Reading nanobody changes against a Nif11 family protein

The target is a bacterial protein of the Nif11 family, possibly just one domain of it. Its binding site is mostly helical and mixes acidic side chains with tyrosines, methionines and a few basic residues. The binder is a nanobody, and both chains are numbered sequentially rather than by an antibody scheme.

Target sequence: MTPDELRAIVDFLRQEVHLDDPGADGEVVVGFDAPTVDEMARAGLSLEGCRQILGASWWEEMVADIVETPEMCDPGDPPEQVLEYARDVVSEYIRKRATL

Starting nanobody: QVQLVESGGGLVQTGGSLRLSCAASGRTDILFGYGWFRQAPGKEREFVSSISTVRDRTFYANSVKGRFTISRDNAKNTVYLQMNSLKAEDTAVYYCAAKLLPFGRSSDPNEYDYWGQGTQVTVSS

This is the structural model for those sequences.
């Protein structure tokens, strides 16, 4: 997978992180709409690159754990700032794991 | 394999300052965060501060906010803990730790995968 292909896949995946409705105490909640390889390929992303990333041994753990990223933020942080942090976490997680 | 080596501990008077260093070596490129923990005799290991490699976001235990500052020098693979206005209750062995995952609470020692051997800080009156 080329660096440009990885960048495009990462850019796509970070946008699947979104704000959900706040929790009971007004906590910021994020979610992740995990796409399929076919959905990403239809968006013009490398099929082989998408299979490599979404088929990686760490993929399911990342998908399950994204909702924990607001715990790394201060309770009073604006929702948009929490969302951007979560998106940055997903981006860096994929970049660091894909270059193995 | 990541190795962490703490330095900068010692004896200091109440109200004094001390800067701890944590030199990281090995596969540091896969890390998502560093933390400082401390352990006084007979007590459980306590969270002090952490820094995420994602935008260098910092976190502090309430007992050290305003007195301690965590920072990172990426070029040197070194994490620092600047400790000001030291008190007797800051006396402990200070440990540097590093985590492979960007998830879970940074205050939870079980979230950290690599640990240094510790450096003694003693605050006397």
């Amino acid at each position: 997978m080329t660096p440009d292909e990885l960048r495009a896949i990462v850019d796509f995946l970070r946008q699947e992180v979104h704000l959900d409705d706040p929790g009971a105490d007004g906590e910021v909640v994020v979610g992740f709409d995990a796409p399929t390889v076919d959905e990403m390929a239809r968006a013009g992303l490398s099929l082989e690159g998408c299979r490599q990333i979404l088929g990686a041994s760490w993929w399911e753990e990342m998908v399950a754990d994204i909702v924990e990223t607001p715990e790394m933020c201060d309770p009073g942080d604006p929702p948009e700032q929490v969302l951007e942090y979560a998106r940055d976490v997903v981006s860096e997680y994929i970049r660091k794991r894909a270059t193995l | 394999q990541v190795q962490l080596v703490e330095s900068g501990g010692g004896l200091v008077q109440t109200g004094g300052s001390l800067r701890l260093s944590c030199a990281a070596s090995g596969r540091t490129d896969i890390l998502f965060g560093y933390g400082w923990f401390r352990q006084a005799p007979g007590k459980e290991r306590e969270f002090v501060s952490s820094i995420s490699t994602v935008r260098d976001r910092t976190f502090y235990a309430n007992s050290v906010k305003g007195r301690f500052t965590i920072s990172r020098d990426n070029a040197k693979n070194t994490v620092y803990l600047q400790m000001n206005s030291l008190k007797a209750e800051d006396t402990a062995v200070y440990y540097c730790a590093a985590k492979l995952l960007p998830f879970g609470r940074s205050s939870d020692p079980n979230e950290y995968d690599y640990w240094g051997q510790g450096t003694q800080v003693t605050v006397s009156s």

All structures and binding changes here are a computational model's predictions, not observations.

At the start, the nanobody's F32 in CDR1 rests against the target's E92, Y93 and K96. CDR2 gathers around the target's Y85. In CDR3, L101, P102 and F103 lie against the target's Y93, with F103 also reaching M62, D65, I66, T69 and V89. Each round changes the parent, meaning the best design so far, and is judged against it. Changes always name nanobody residues.

What verdict would you give T53Q+R57L? Prediction: unfavourable; binding goes down. In the parent's CDR2, T53 only grazes the target's K96, while R57 forms a salt bridge with its D77 and lies against Y85. The variant has no reliable pose. Leucine cannot pair with an aspartate, which may explain the loss, though the longer glutamine could contribute.

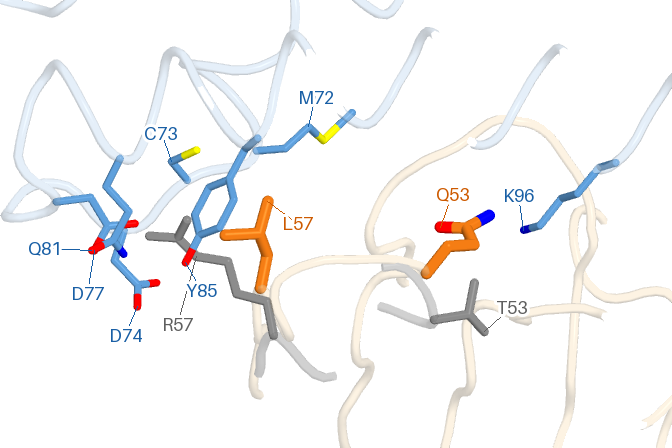
R57L and T53Q near the target's D77, Y85 and K96, with old side chains gray, new ones orange and target residues blue. Here and below, any dashes link polar atoms that lie close in one sampled model; the text follows the consensus of the predictions, so the two can differ.

Is L100E+S107Y an improvement over the parent? Prediction: no, it's a step backward. In CDR3, the nanobody's L100 brushes the target's R97, and S107 has no lasting contact. Glutamate might seem a natural partner for that arginine, but the model cannot place the variant with confidence, and the old contacts do not say why.

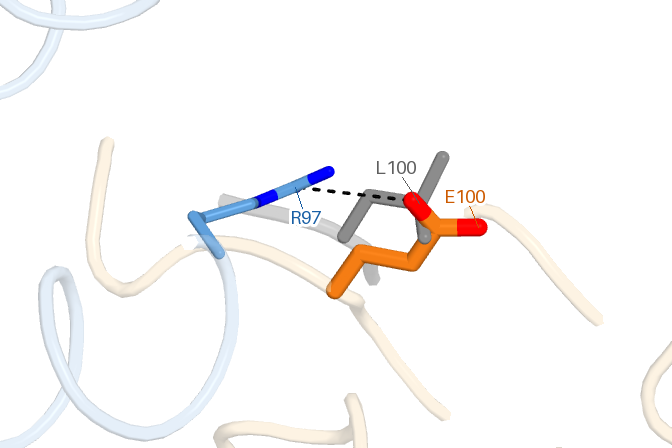
L100E beside the target's R97.

Would you keep F32L+G104N or drop it? Prediction: drop it; binding suffers. F32 lays its ring against the target's E92, Y93 and K96, while G104 in CDR3 skims E68 and E71. No dependable pose emerges. Leucine offers less flat surface, and replacing glycine restricts the backbone, so either could be responsible.

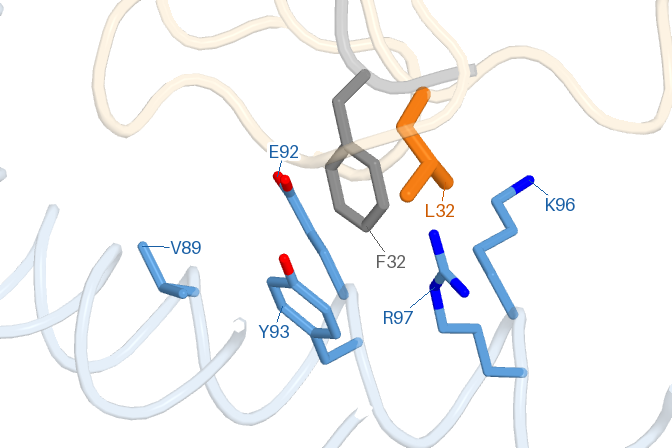
F32L with the target's E92, Y93 and K96.

How would you judge I30L+R55G? Prediction: unfavourable; binding falls. I30 in CDR1 hardly meets the target's K96 and L100, but R55 in CDR2 forms a salt bridge with its D88. The variant's placement is uncertain. Glycine removes that charge pair and looks the likelier cause.

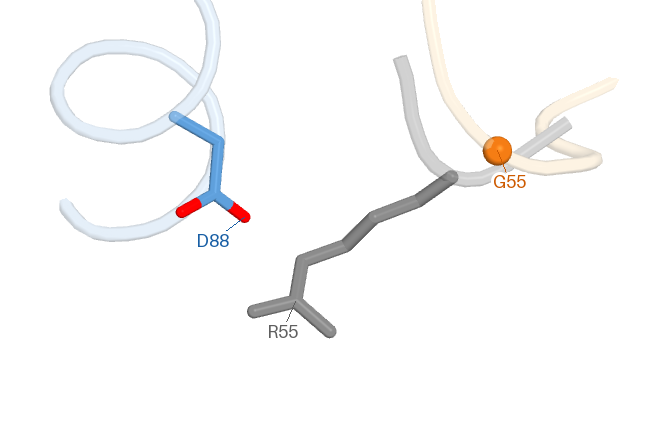
R55G near the target's D88, with the variant laid onto the parent's pose.

Does V54A+R55M improve on the parent? Prediction: no, it binds less well. V54 in CDR2 nestles among the target's Y85, D88, V89 and E92. Alanine would fill less of that space, and methionine keeps much of arginine's length without its charge for D88. Both are plausible costs, with no firm pose to tell them apart.

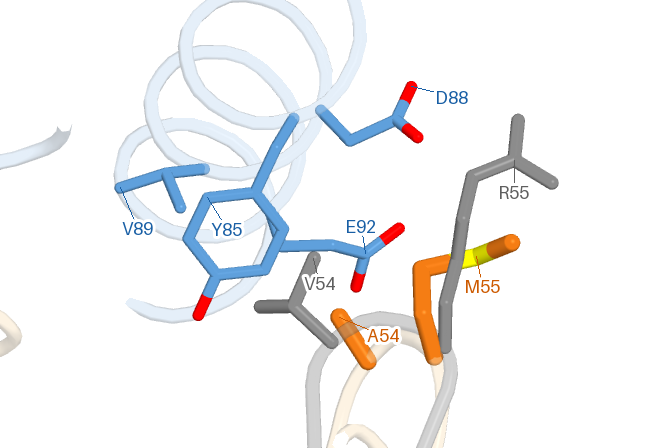
V54A and R55M by the target's Y85, D88, V89 and E92, with the variant laid onto the parent's pose.

Keep or drop R55I+S106L? Prediction: drop it; binding weakens. S106 in CDR3 has no steady partner, and isoleucine cannot reproduce R55's salt bridge to the target's D88. The pose is again unresolved. Losses with glycine, methionine and isoleucine suggest that position 55 needs its charge, although each comes with a second change.

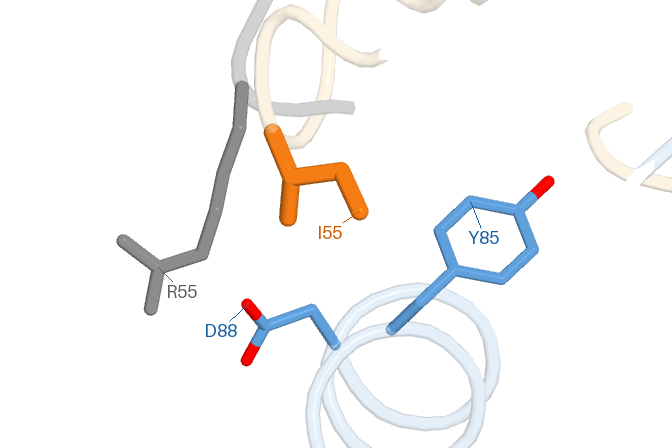
R55I beside the target's Y85 and D88.

What is your verdict on F32E+R57I? Prediction: unfavourable; binding declines. The model finds no convincing arrangement. Glutamate replaces a ring that sits beside the target's acidic E92, and isoleucine gives up the charge that pairs with its D77. Both probably make the binder less suited to an acidic surface.

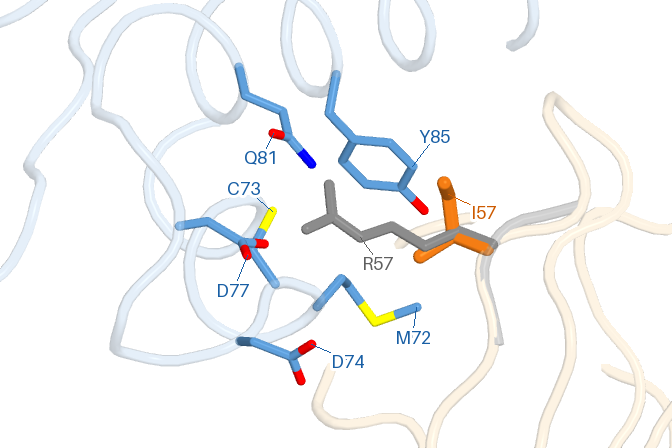
R57I near the target's D77 and Y85, with the variant laid onto the parent's pose.

Is F32E+G104F better than the parent? Prediction: no, it's a step back. Position 32 again loses its ring against the target's Y93, while a bulky one replaces the glycine near its E68 and E71. Crowding there is conceivable, but the pose is too uncertain to show it.

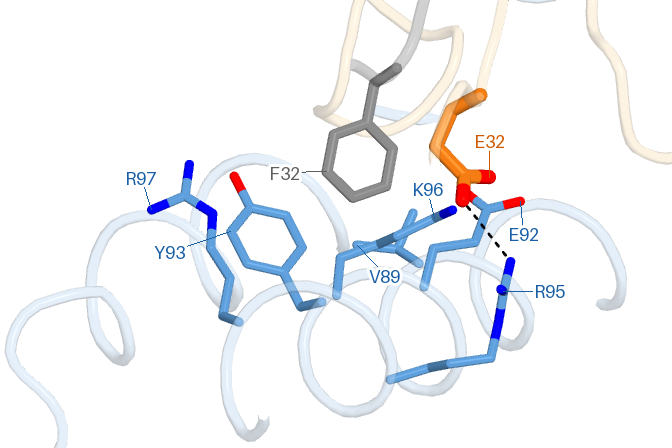
F32E among the target's E92, Y93, K96 and R97.

Would you hold on to F32D+S106L? Prediction: drop it; binding suffers. Aspartate is shorter than glutamate and could cover little of the target surface under F32, and leucine replaces a serine with no regular contact. The variant has no trustworthy pose. The target's nearby K96 apparently is not enough to make an acid welcome at position 32.

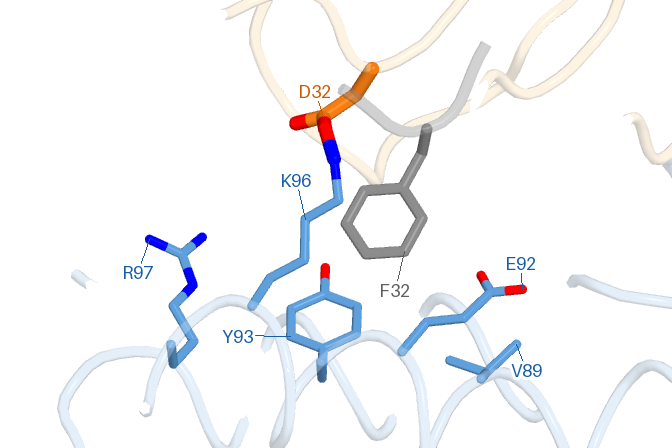
F32D with the target's E92, Y93 and K96.

What verdict would you give S52L+S107Y? Prediction: favourable; binding goes up. In CDR2, S52 hydrogen-bonds to the target's Y85, whereas L52 packs against its M72. Leucine and methionine make a natural nonpolar pair, which may outweigh the lost bond. Y107, like the serine before it, has no steady contact, though an indirect effect remains possible. This variant becomes the parent.

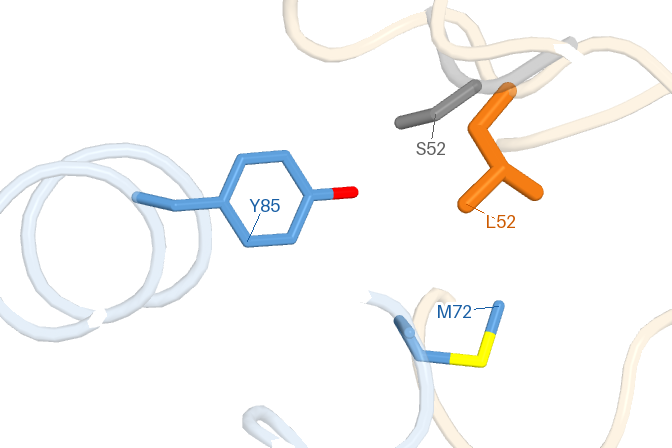
S52L beside the target's M72 and Y85.

Is D29S+R57Y an improvement? Prediction: no, it's a large step backward. In the new parent, R57 forms salt bridges with the target's D74 and D77, hydrogen-bonds to the M72 backbone and lies against C73 and Y85. D29 in CDR1 only grazes the target's K96. The variant cannot be placed reliably, plausibly in part because tyrosine has no charge for those aspartates.

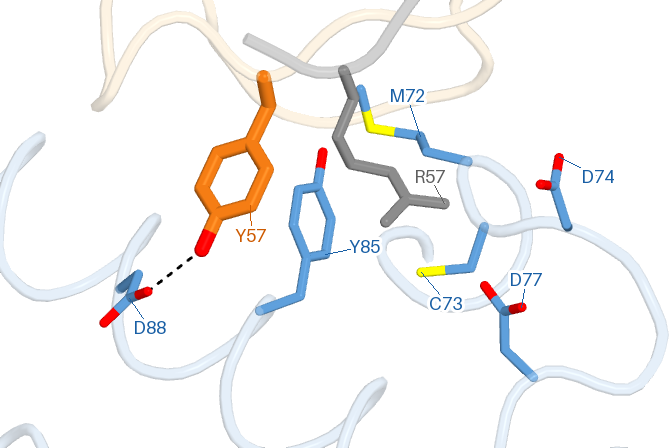
R57Y near the target's M72, D74, D77 and Y85.

Would you keep R57Y+L101I or drop it? Prediction: drop it; binding suffers. Y57 stays against the target's Y85 and hydrogen-bonds to D88, but leaves D74 and D77 unpaired. In CDR3, I101 meets the target's D65 instead of E61 and Y93. The pose shifts: L52 takes over from V54 against Y85, and the backbones of I30 and L31 lose hydrogen bonds to the target's R97 and K96. The new contacts apparently fail to compensate.

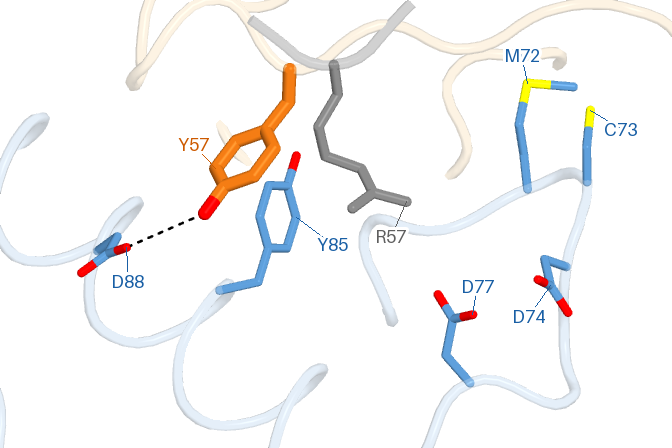
R57Y with the target's D74, D77, Y85 and D88.

How would you judge I30W+R57K? Prediction: favourable; binding rises. W30 keeps the backbone hydrogen bond to the target's R97 and adds packing against it. K57 retains the salt bridge to the target's D74 and packs against M72, C73 and Y85, though the D77 bridge and M72 backbone bond go. T53 gains a hydrogen bond to the target's E92. Preserving the positive charge probably helps lysine fit here, but neither change can claim the gain alone. Both pass into the new parent.

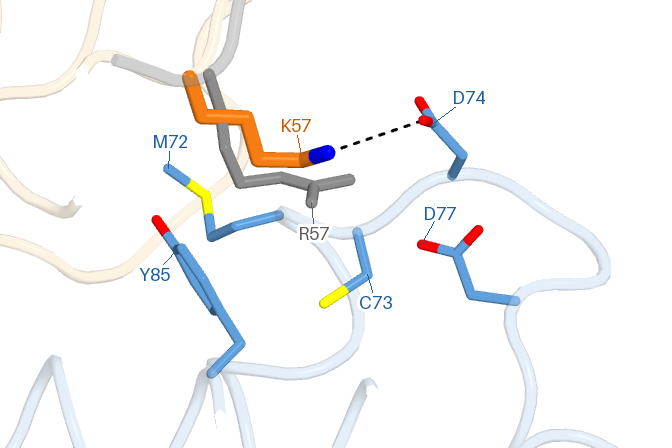
R57K beside the target's M72, C73, D74 and Y85.

Does W30I+S106G improve on the parent? Prediction: yes, an improvement. Restoring I30 sacrifices tryptophan's packing on the target's R97 but keeps the backbone bond, and F32 now reaches R97. G106 gives up serine's faint touch on the target's M72, while neighbouring R105 gains hydrogen bonds to the backbone of its E71 and C73. Glycine's flexibility may let CDR3 settle there. The gain comes even though T53 loses its bond to E92 and K57 leaves M72 and C73. This is the new parent, so the tryptophan is dispensable.

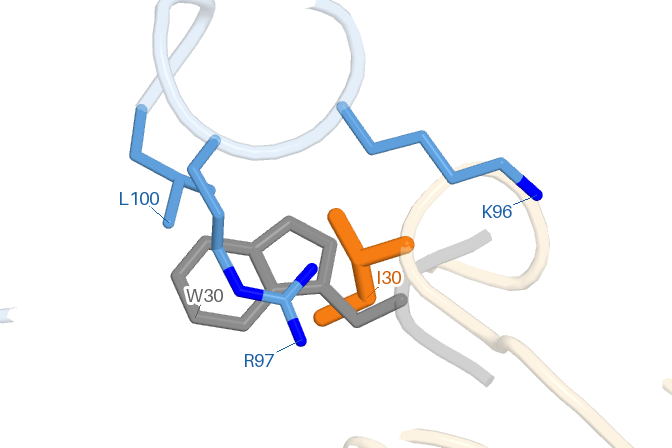
W30I near the target's K96, R97 and L100.

Keep or drop D29S+K57Y? Prediction: drop it; binding suffers badly. S29 brushes the target's K96 much as D29 does, losing a faint touch on T99. Y57 lies against the target's Y85, as does K57, which has no steady salt bridge in this parent. Elsewhere, I30 and F32 lose their hold on the target's R97. The local contacts explain little, though lysine's charge may matter at longer range.

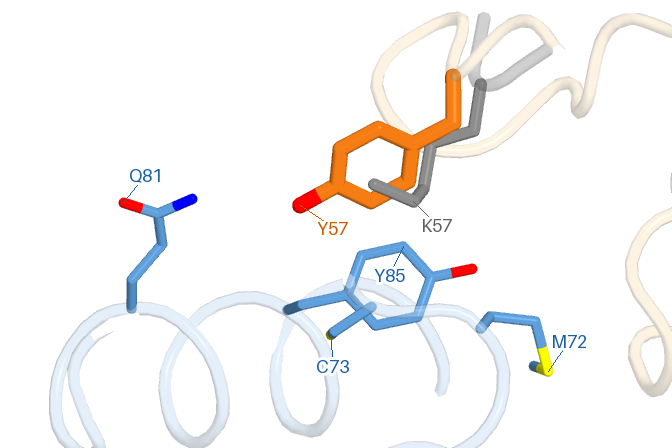
K57Y with the target's M72, C73 and Y85.

What is your verdict on K57Y+N110D? Prediction: unfavourable; binding goes down sharply. Y57 packs against the target's M72 as well as Y85, and position 110 in CDR3 has no steady contact before or after. D29 gains a backbone bond to the target's K96, but L31 loses its own and F32 leaves R97. Both changes make the binder more negative, which may count against it on this acidic target.

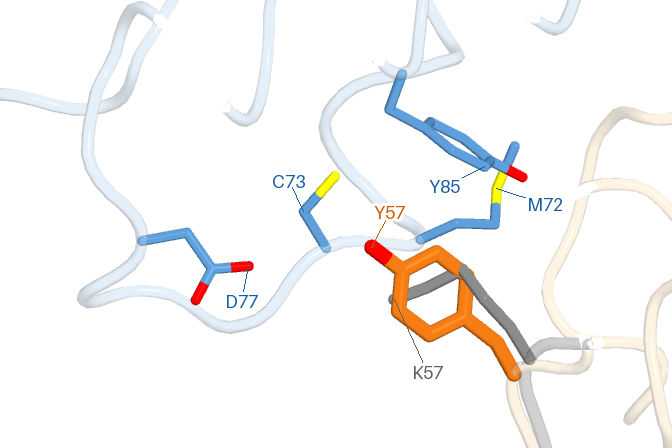
K57Y near the target's M72, D77 and Y85.

Is D29S+E111A an improvement over the parent? Prediction: no, it's far weaker. D29 only skims the target's K96 and T99, and E111 in CDR3 has no regular partner, yet the variant lacks a reliable pose. Contacts do not explain this. Every variant with D29S fares much worse, so D29 may help shape CDR1, although the change is never tested alone.

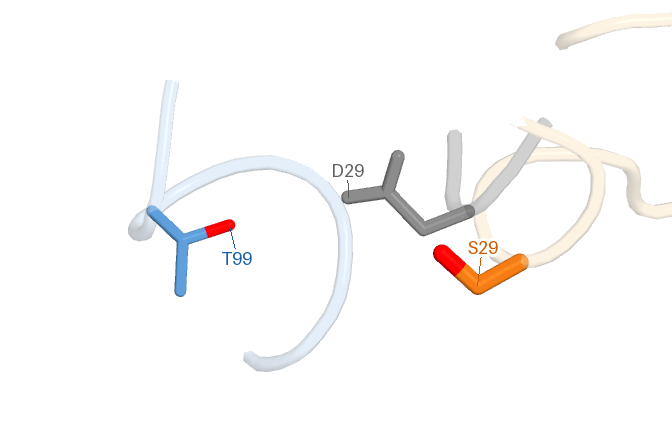
D29S beside the target's T99.

Would you keep V54I+R55G or drop it? Prediction: drop it; binding falls steeply. I54 meets the same target residues as valine: Y85, D88, V89 and E92. G55 loses both the D88 salt bridge and the packing on Y85. In CDR1, D29 gains a backbone bond to the target's K96, but I30 and L31 lose theirs and F32 leaves R97. The missing arginine is the likelier cause, in line with the other replacements at 55.

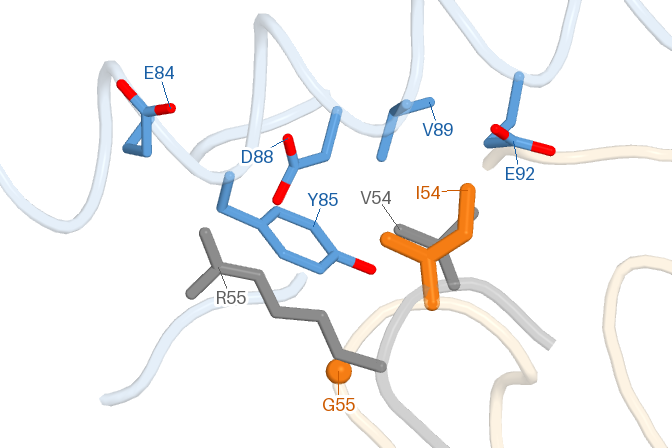
V54I and R55G among the target's Y85, D88, V89 and E92.

The best design is the W30I+S106G variant, which differs from the start by S52L+R57K+S106G+S107Y. It is predicted to bind far better than the starting nanobody, with a confidently modelled interface.

Final nanobody: QVQLVESGGGLVQTGGSLRLSCAASGRTDILFGYGWFRQAPGKEREFVSSILTVRDKTFYANSVKGRFTISRDNAKNTVYLQMNSLKAEDTAVYYCAAKLLPFGRGYDPNEYDYWGQGTQVTVSS

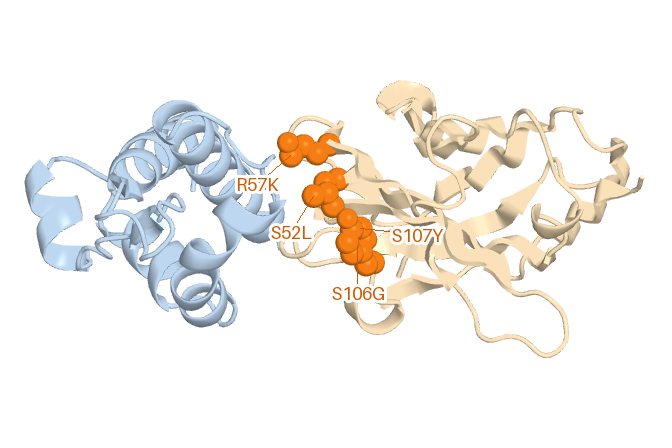
The whole final complex, with the target pale blue, the nanobody pale orange and side chains that differ from the start as orange spheres.

What does this target want? Since changes come in pairs, each preference is an inference. In CDR1, the predictions favor an aromatic F32 against the target's E92, Y93, K96 and R97, with the backbone at 30 and 31 placed to hydrogen-bond to R97 and K96. In CDR2, they favor nonpolar L52 against the target's M72, compact V54 by its Y85 and V89, arginine at 55 for D88, and a long, positive side chain at 57 beside Y85. In CDR3, the favored design keeps P102 and F103 against the target's Y93 and L101 against E61, with flexible G106 next to an R105 that bonds to the target's backbone. Y107 comes along without a clear role.

The predictions argue against uncharged residues at 55 or 57, leucine or an acid at 32, and serine at 29. More tentatively, they favor leaving G104 small and avoiding leucine at 106 or added acids at 100 and 110.